Researcher: How can a small helical binder cover a broad, oily surface while accommodating the charged side chains around it? That is the problem at this site on a bacterial transposase IS204/IS1001/IS1096/IS1165 DDE domain-containing protein.

The target sequence is: MSLVRVQIMNQFERKSHEYKAIKRYWKLIQQDSRKLSDKRFYRPTFRMYLTNKEILDKLLSYSEGLKRHYPLYQLLLFHFQNKKPNKFFGLIEDNLNLVHTLFQTVFKIFLKDKEKIVNALQLPYSNAKLEATNNLIKLIKRNAFAFRNFENFKKRTFISLNIKKERTKFVLSRS

The starting minibinder, 63 residues long, is: MSPFQKKLLGILFFGLLQMVIKELYKKSSGKSTPKTKKEEKKMDKEIVEDLDEIFKKFFNEED

Here is the predicted structure of the unmutated complex.
């Protein structure tokens, strides 16, 4: 068996395992990282005893894009939950041109509806309209549909290949 | 970025949208407050369940 065939088989098995793990645990990625359980249980999916935090680290390792965007997602979540719209939108503005196209699309809609989102965070009642909510739901549906067939996937791959992973003044305090 | 890796990034994409949509929905009031906290919690749950269903279709699409 050639080295190429062995390499292809290994990649298929790795992707199958990664897909199964993601299908099982994808909600851990969305959860507030401060609320991840530290209890260790046997996880048949991994054939290991793991905490939810350790499972998360494995899931993030499956995609550099996911791993790169995860800290930004957690900071956005943190500032949103703490009702800090200036910090929430500051992160969005500072990273708008540095994130993947999916995030750029979401960020542009958040900026378009900034006043409504700020009012929702700071007031018990706001002028937020169902219209703004519907625009976000339409965005979800459009992107879910766009991944359904190969032709739409080719178009999105072209857009994704143009995304740049550059440091920002906020993100890149790394030595 | 591979199709699988881009799909994984979609998990964060939906997370952001769900977070903001829930807050906008809760605060969207041209009328008085919801009659009960039970009604408000039911509405929040229904929206989250609808978004989870859309995401499950998005993630489980195998093409």
């Amino acid at each position: 068996m050639s080295l190429v065939r062995v390499q292809i088989m290994n990649q298929f098995e790795r992707k199958s395992h990664e897909y199964k793990a993601i299908k099982r645990y994808w909600k851990l990625i969305q959860q507030d990282s401060r609320k991840l359980s530290d209890k260790r249980f046997y996880r048949p999916t991994f054939r290991m005893y793991l905490t939810n935090k350790e499972i998360l680290d494995k899931l993030l390792s499956y995609s550099e894009g996911l791993k790169r965007h995860y800290p930004l997602y957690q900071l956005l979540l943190f500032h949103f939950q703490n009702k800090k719209p200036n910090k929430f939108f500051g992160l969005i503005e500072d990273n708008l041109n540095l994130v993947h196209t999916l995030f750029q699309t979401v960020f542009k809609i958040f900026l378009k509806d900034k006043e409504k989102i700020v009012n929702a965070l700071q007031l018990p009642y706001s002028n937020a309209k169902l219209e703004a909510t519907n625009n976000l739901i339409k965005l979800i549906k459009r992107n879910a549909f766009a991944f359904r067939n190969f032709e739409n996937f080719k178009k999105r791959t072209f857009i994704s290949l143009n995304i740049k992973k550059e440091r920002t003044k906020f993100v890149l305090s790394r030595s | 970025m591979s199709p699988f890796q881009k799909k994984l990034l979609g998990i964060l994409f939906f997370g952001l949208l769900q977070m903001v949509i829930k807050e906008l929905y809760k605060k969207s009031s041209g009328k008085s407050t919801p009659k009960t906290k039970k009604e408000e919690k039911k509405m929040d749950k229904e929206i989250v369940e609808d978004l989870d269903e859309i995401f499950k279709k998005f993630f489980n699409e195998e093409d």

Modeller: All structures and binding effects here are computed predictions rather than measurements. The binder's first helix lays Leu8, Leu12, Leu16 and Val20 along target side chains including Ile22, Tyr73, Phe103 and Phe110. From its second helix, Phe55 rests on target Trp26 and Asp52 forms a salt bridge with target Lys27. Each mutant is built on, and compared with, the best design so far, called the reference.

Researcher: What do Pro3Val and Lys6Glu do, early in the first helix?

Modeller: The mutant scores below the starting design, which remains the reference. Pro3 has no steady partner, while valine grazes target Lys154. Position 6 reverses its charge and trades a light touch on target Leu102 for others on His100, Phe147 and Phe150. Such marginal contacts don't explain the decline.

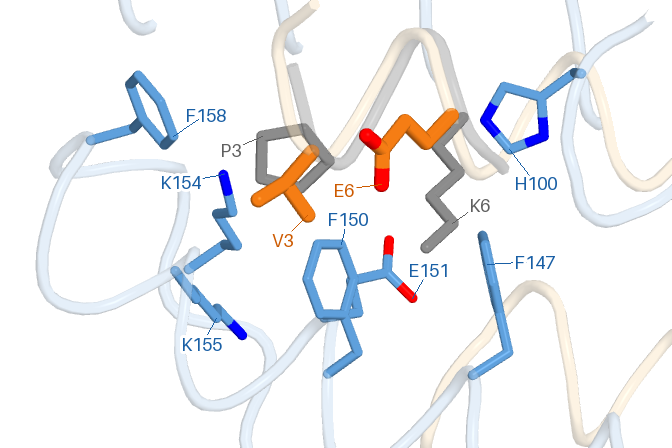
Lys6Glu and Pro3Val near target His100, Phe147 and Lys154, with old side chains gray, new ones orange and target residues blue. In every panel, a dashed line is a polar contact in that particular model; the text goes by what most predictions agree on, which may be fewer bonds.

Researcher: And Phe14Met in the first helix, with Glu62Asp in the tail?

Modeller: The modelled interaction gets weaker, so neither is kept. Methionine loses the ring's faint contact with target Gln30, and neither acid at 62 has a steady partner. The binder shifts, and its Phe59 stops packing against target Tyr19.

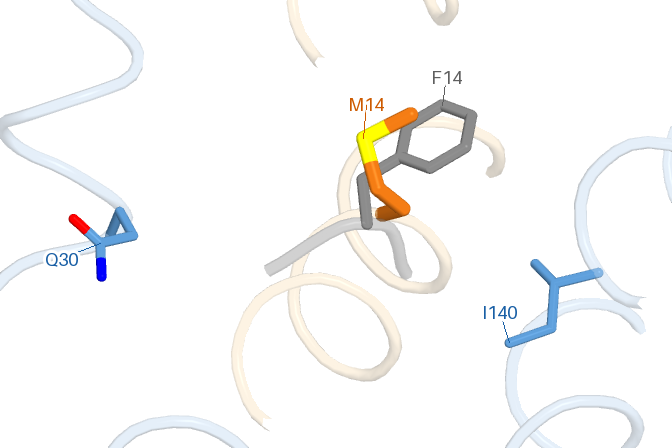
Phe14Met with target Gln30 and Ile140.

Researcher: What about Met19Leu in the first helix and Phe59Ile in the second?

Modeller: The pair is predicted to be neutral, and the reference stands. Leucine retains target Leu77 and Phe80 but misses Phe88. Phe59 covers target Tyr19, Ile22 and Lys23, whereas isoleucine only brushes Ile22. Binder Asp52 also loses its salt bridge, while binder Phe4 gains target Ile22, perhaps offsetting some losses.

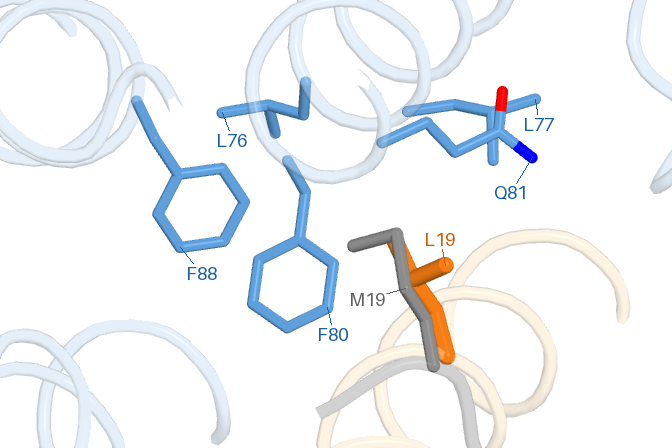
Met19Leu beside target Leu77, Phe80 and Phe88.

Researcher: How do Met1Leu at the amino terminus and Ile21Val in the first helix fare?

Modeller: The mutant is far inferior by the score and is discarded. In the reference, Met1 lies against target His100 and Ile21 against target Leu136. The mutant cannot be placed reliably, so the cost of these conservative edits goes unexplained.

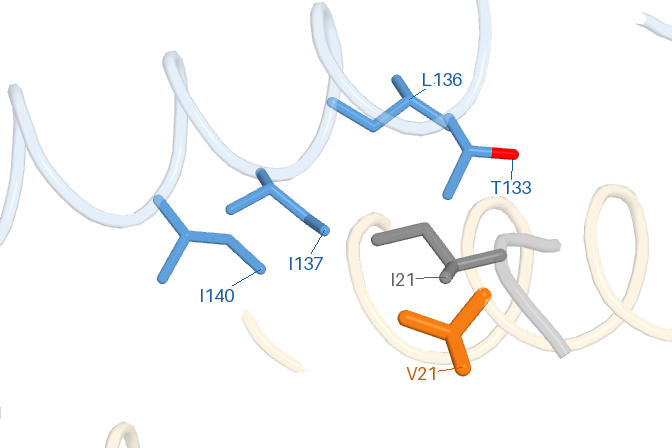
Ile21Val laid onto the earlier design's pose, with target Leu136, Ile137 and Ile140.

Researcher: What happens with Phe14Val and Phe55Ile, one in each helix?

Modeller: The modelled interface deteriorates, and both rings stay. Valine still skims target Gln30 and isoleucine still meets Trp26, but the binder moves: its Leu16, Met19 and Val20 lose target Phe103, Phe88 and Ile117, respectively. Either ring may help seat the helices.

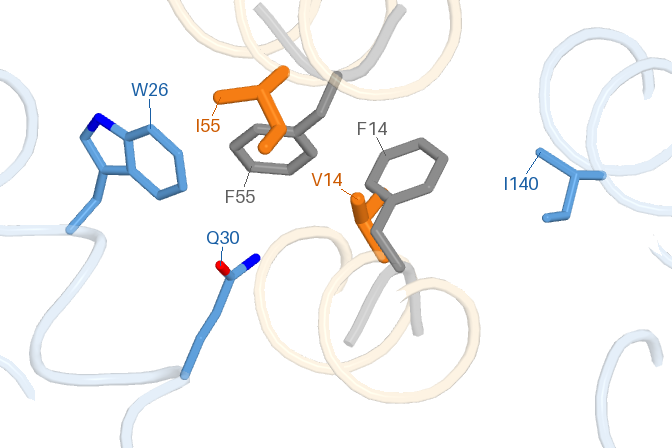
Phe14Val and Phe55Ile with target Trp26, Gln30 and Ile140.

Researcher: And Lys31Ser in the connecting loop, with Leu51Phe in the second helix?

Modeller: This mutant scores above the reference and replaces it. Lys31 has no steady contact, while serine lightly touches target Tyr125. Leu51 only grazes target Ile140, whereas phenylalanine settles against Phe153. Aromatic packing is a plausible benefit, though neither edit is isolated.

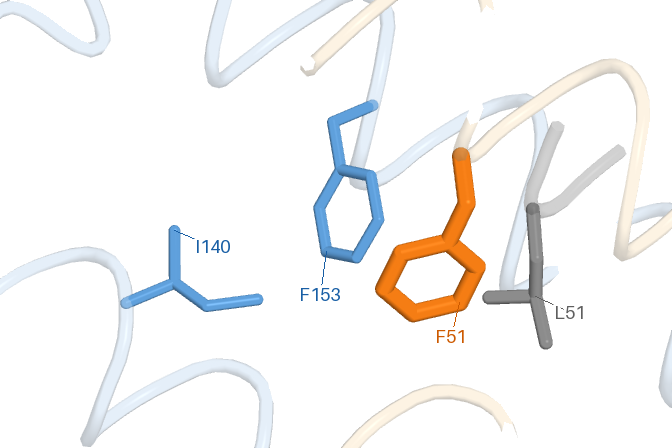
Leu51Phe with target Ile140 and Phe153.

Researcher: What of Ser28Gln, late in the first helix, and Ile47Ser in the second?

Modeller: They are predicted to be strongly deleterious, and the reference holds. Ser28 brushes target Tyr125, Ser126 and Lys129, and Ile47 has no steady target contact. No dependable binding arrangement emerges for the mutant. Ile47 might support the binder's own fold, but that is conjecture.

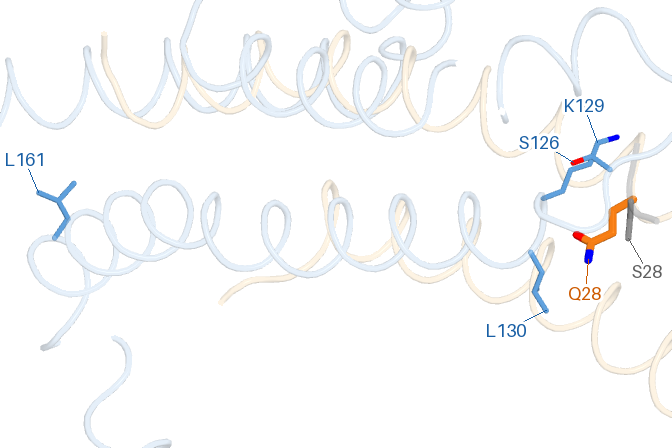
Ser28Gln near target Ser126, Lys129 and Leu130.

Researcher: How about Leu9Gln and Ser28Tyr, both in the first helix?

Modeller: The modelled interaction weakens, so both are dropped. The binder sits differently: position 9 leaves target His69, His100 and Phe103 for Leu77 and Phe80. Position 28 leaves the region of target Tyr125 for Phe12 and Lys15, and hydrogen-bonds to target Glu18. A polar amide may suit leucine's former niche poorly.

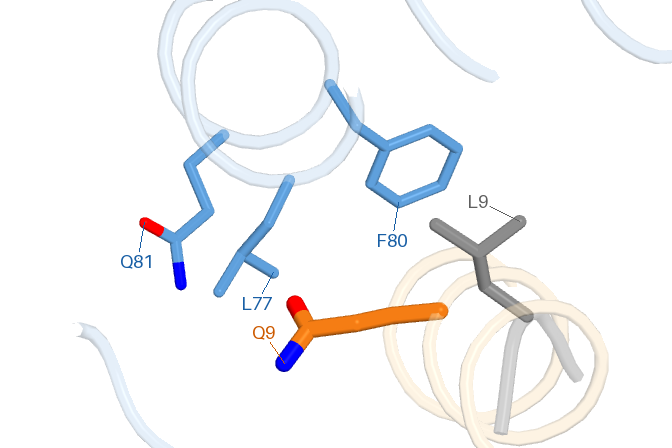
Leu9Gln with target Leu77, Phe80 and Gln81, the old binder laid onto the new pose.

Researcher: What if Met19Leu comes with Glu23Gln, a helical turn away?

Modeller: The mutant scores level with the reference, which stays. Leucine again gives up target Phe88. Glutamine loses glutamate's salt bridge to target Lys83, but keeps Phe80 and Leu121 and hydrogen-bonds to the backbone of target Ala120. One polar interaction may substitute for the other.

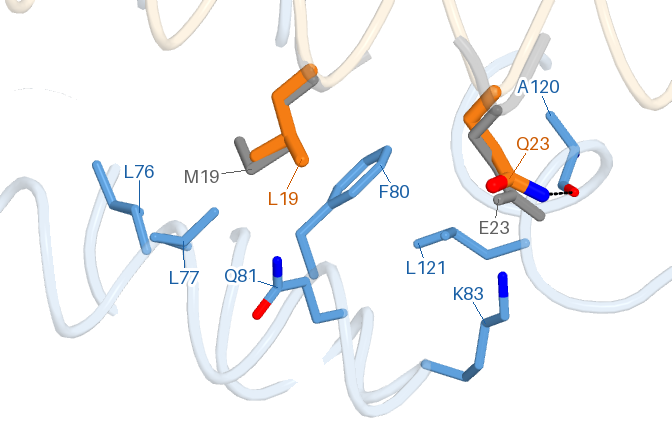
Glu23Gln and Met19Leu among target Leu77, Phe80, Lys83 and Ala120.

Researcher: And Leu9Arg, with Ile54Leu in the second helix?

Modeller: That mutant is inferior by the score and is set aside. The binder adopts another orientation, with arginine against target Gln30 and Leu77, away from leucine's partners His69, His100 and Phe103. Position 54 moves from target Phe153 to Trp26. Both polar replacements at 9 accompany rearrangement, suggesting that leucine helps locate the helix.

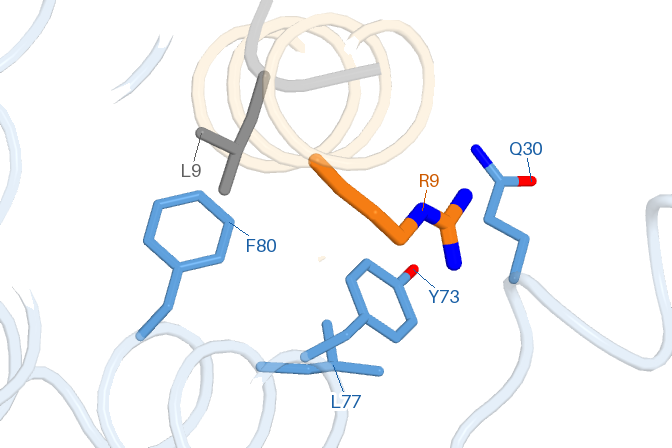
Leu9Arg with target Gln30 and Leu77, the old binder laid onto the new pose.

Researcher: What do Gly10Ile and Lys27Phe do in the first helix?

Modeller: The modelled interaction is about as strong, so neither is adopted. Glycine skims target Leu102, while isoleucine reaches Phe147. Phenylalanine removes a positive charge near target Lys83 and lies against target Ala120, Leu123, Tyr125 and Ser126, but forfeits lysine's hydrogen bonds to the target backbone. Gains and losses may cancel.

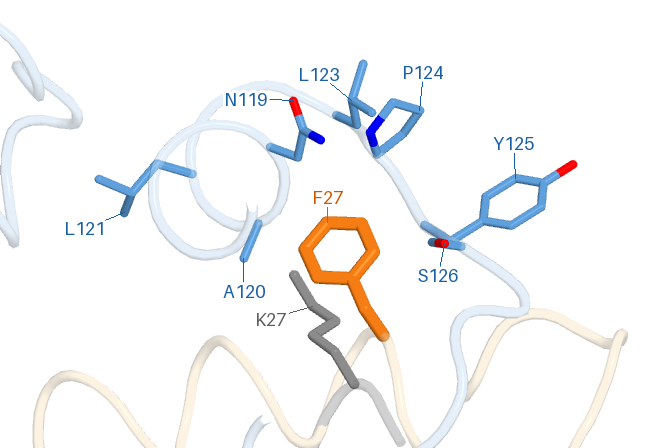
Lys27Phe beside target Ala120, Leu123, Tyr125 and Ser126.

Researcher: How does Met19Val with Phe59Met compare?

Modeller: It scores below the reference and is not retained. Valine keeps target Leu77 and Phe80 but loses Phe88. Met59 keeps target Ile22 and makes a backbone hydrogen bond to Tyr19, without the ring's packing against Tyr19 and Lys23. Leucine at 19 also loses Phe88 in neutral mutants, so valine's poorer fit to a helix, or the edit at 59, may matter more.

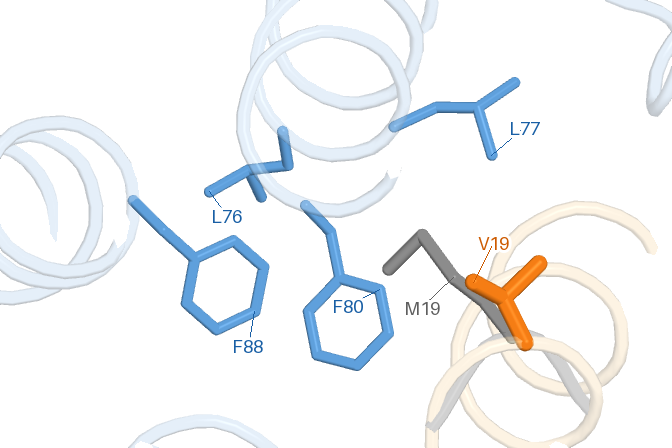
Met19Val with target Leu77, Phe80 and Phe88.

Researcher: What about Leu24Glu in the first helix and Lys57Gly in the second?

Modeller: The pair is predicted to be deleterious, leaving the reference unchanged. The binder relocates, taking position 24 from target Lys129 and Ala132 to Tyr19 and Ile22. Glycine loses lysine's contact with target Asn149. Either the new charge or a loosened helix could be responsible.

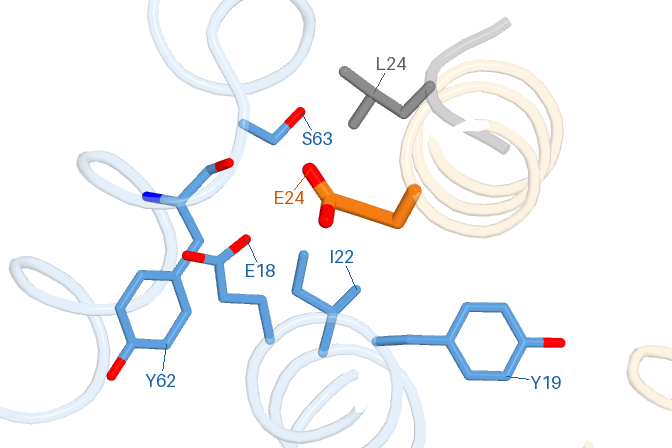
Leu24Glu with target Tyr19 and Ile22, the old binder laid onto the new pose.

Researcher: And Leu12Asp with Leu17Gln, midway along the first helix?

Modeller: The mutant scores far below the reference and is rejected. Leu12 nestles among target Ile29, Leu66, His69, Tyr70, Tyr73 and Phe103, and Leu17 meets target Val106, Leu139 and Ile140. The mutant has no trustworthy placement. Stripping water from a carboxylate or amide to bury it here is probably costly.

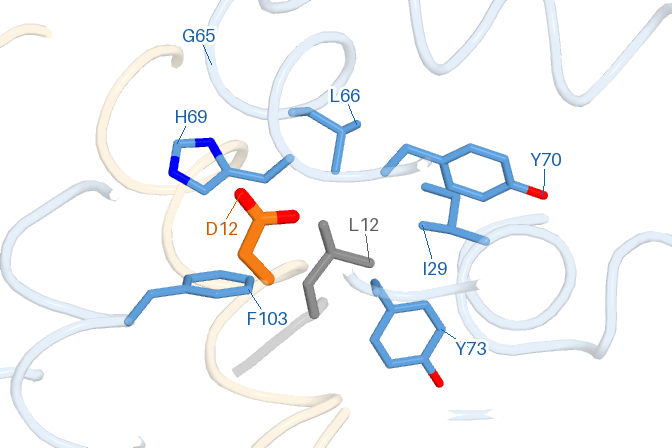
Leu12Asp laid onto the earlier design's pose, among target Leu66, Tyr70, Tyr73 and Phe103.

Researcher: What happens when Ser28Gln accompanies Phe58Ile in the second helix?

Modeller: The modelled interface improves, and this becomes the reference. Position 28 exchanges its light contacts around target Ser126 for one with Thr133. Position 58 gives up packing against target Phe147 and just reaches Phe158. These touches don't explain the gain, though an accompanying shift of the binder might. Gln28 is evidently tolerable, which casts suspicion on Ile47Ser in the earlier pairing.

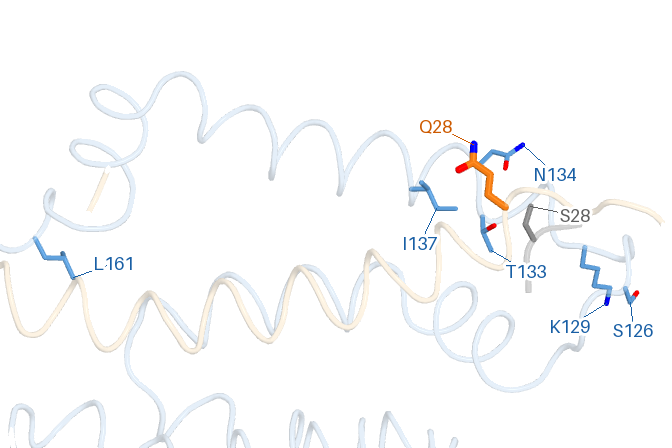
Ser28Gln with target Ser126, Lys129 and Thr133.

Researcher: And Phe13Met in the first helix, with Glu40Arg in the second?

Modeller: The modelled interaction gets much weaker, so neither is carried forward. Methionine keeps the ring's partners, target Leu102 and Val106, and position 40 has no steady target contact either way. The binder shifts and even gains contacts, including a backbone hydrogen bond between its Ser29 and target Ser126. The contacts leave this drop unexplained.

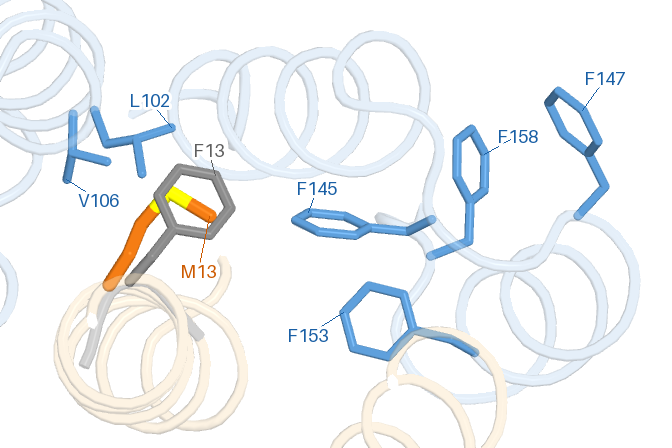
Phe13Met near target Leu102, Val106 and Phe147.

Researcher: Which design is best overall?

Modeller: The one carrying Ser28Gln, Lys31Ser, Leu51Phe and Phe58Ile. It is far superior to the start by the score, and its interface is predicted with confidence.

Its sequence is: MSPFQKKLLGILFFGLLQMVIKELYKKQSGSSTPKTKKEEKKMDKEIVEDFDEIFKKIFNEED

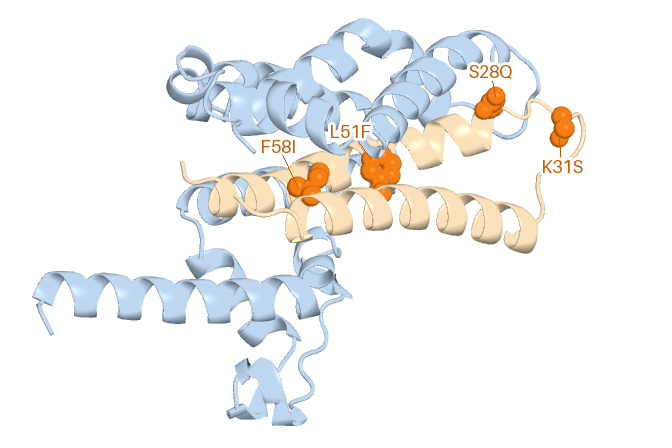
The whole final complex, with the target pale blue, the binder pale orange and side chains that differ from the start as orange spheres.

Researcher: So what does this target want from a binder?

Modeller: The predictions favor a hydrophobic face on the first helix: Leu9 against target His69 and Phe103, Leu12 among target Leu66, Tyr70 and Tyr73, and Leu16, Leu17 and Val20 around target Phe110. Binder position 19 accepts methionine or leucine. At the rim, 23 accepts glutamate or glutamine, and 27 lysine or phenylalanine. On the second helix, the favored design combines aromatic side chains at 51 and 55 with isoleucine at 58, and pairs Asp52 with target Lys27.

The predictions disfavor polar or charged replacements at binder positions 9, 12, 17, 24 and 47, and losing the rings at 13 and 14. Even conservative changes at 1 and 21 warrant caution. Because every mutant carries two edits, each single-position preference remains an inference.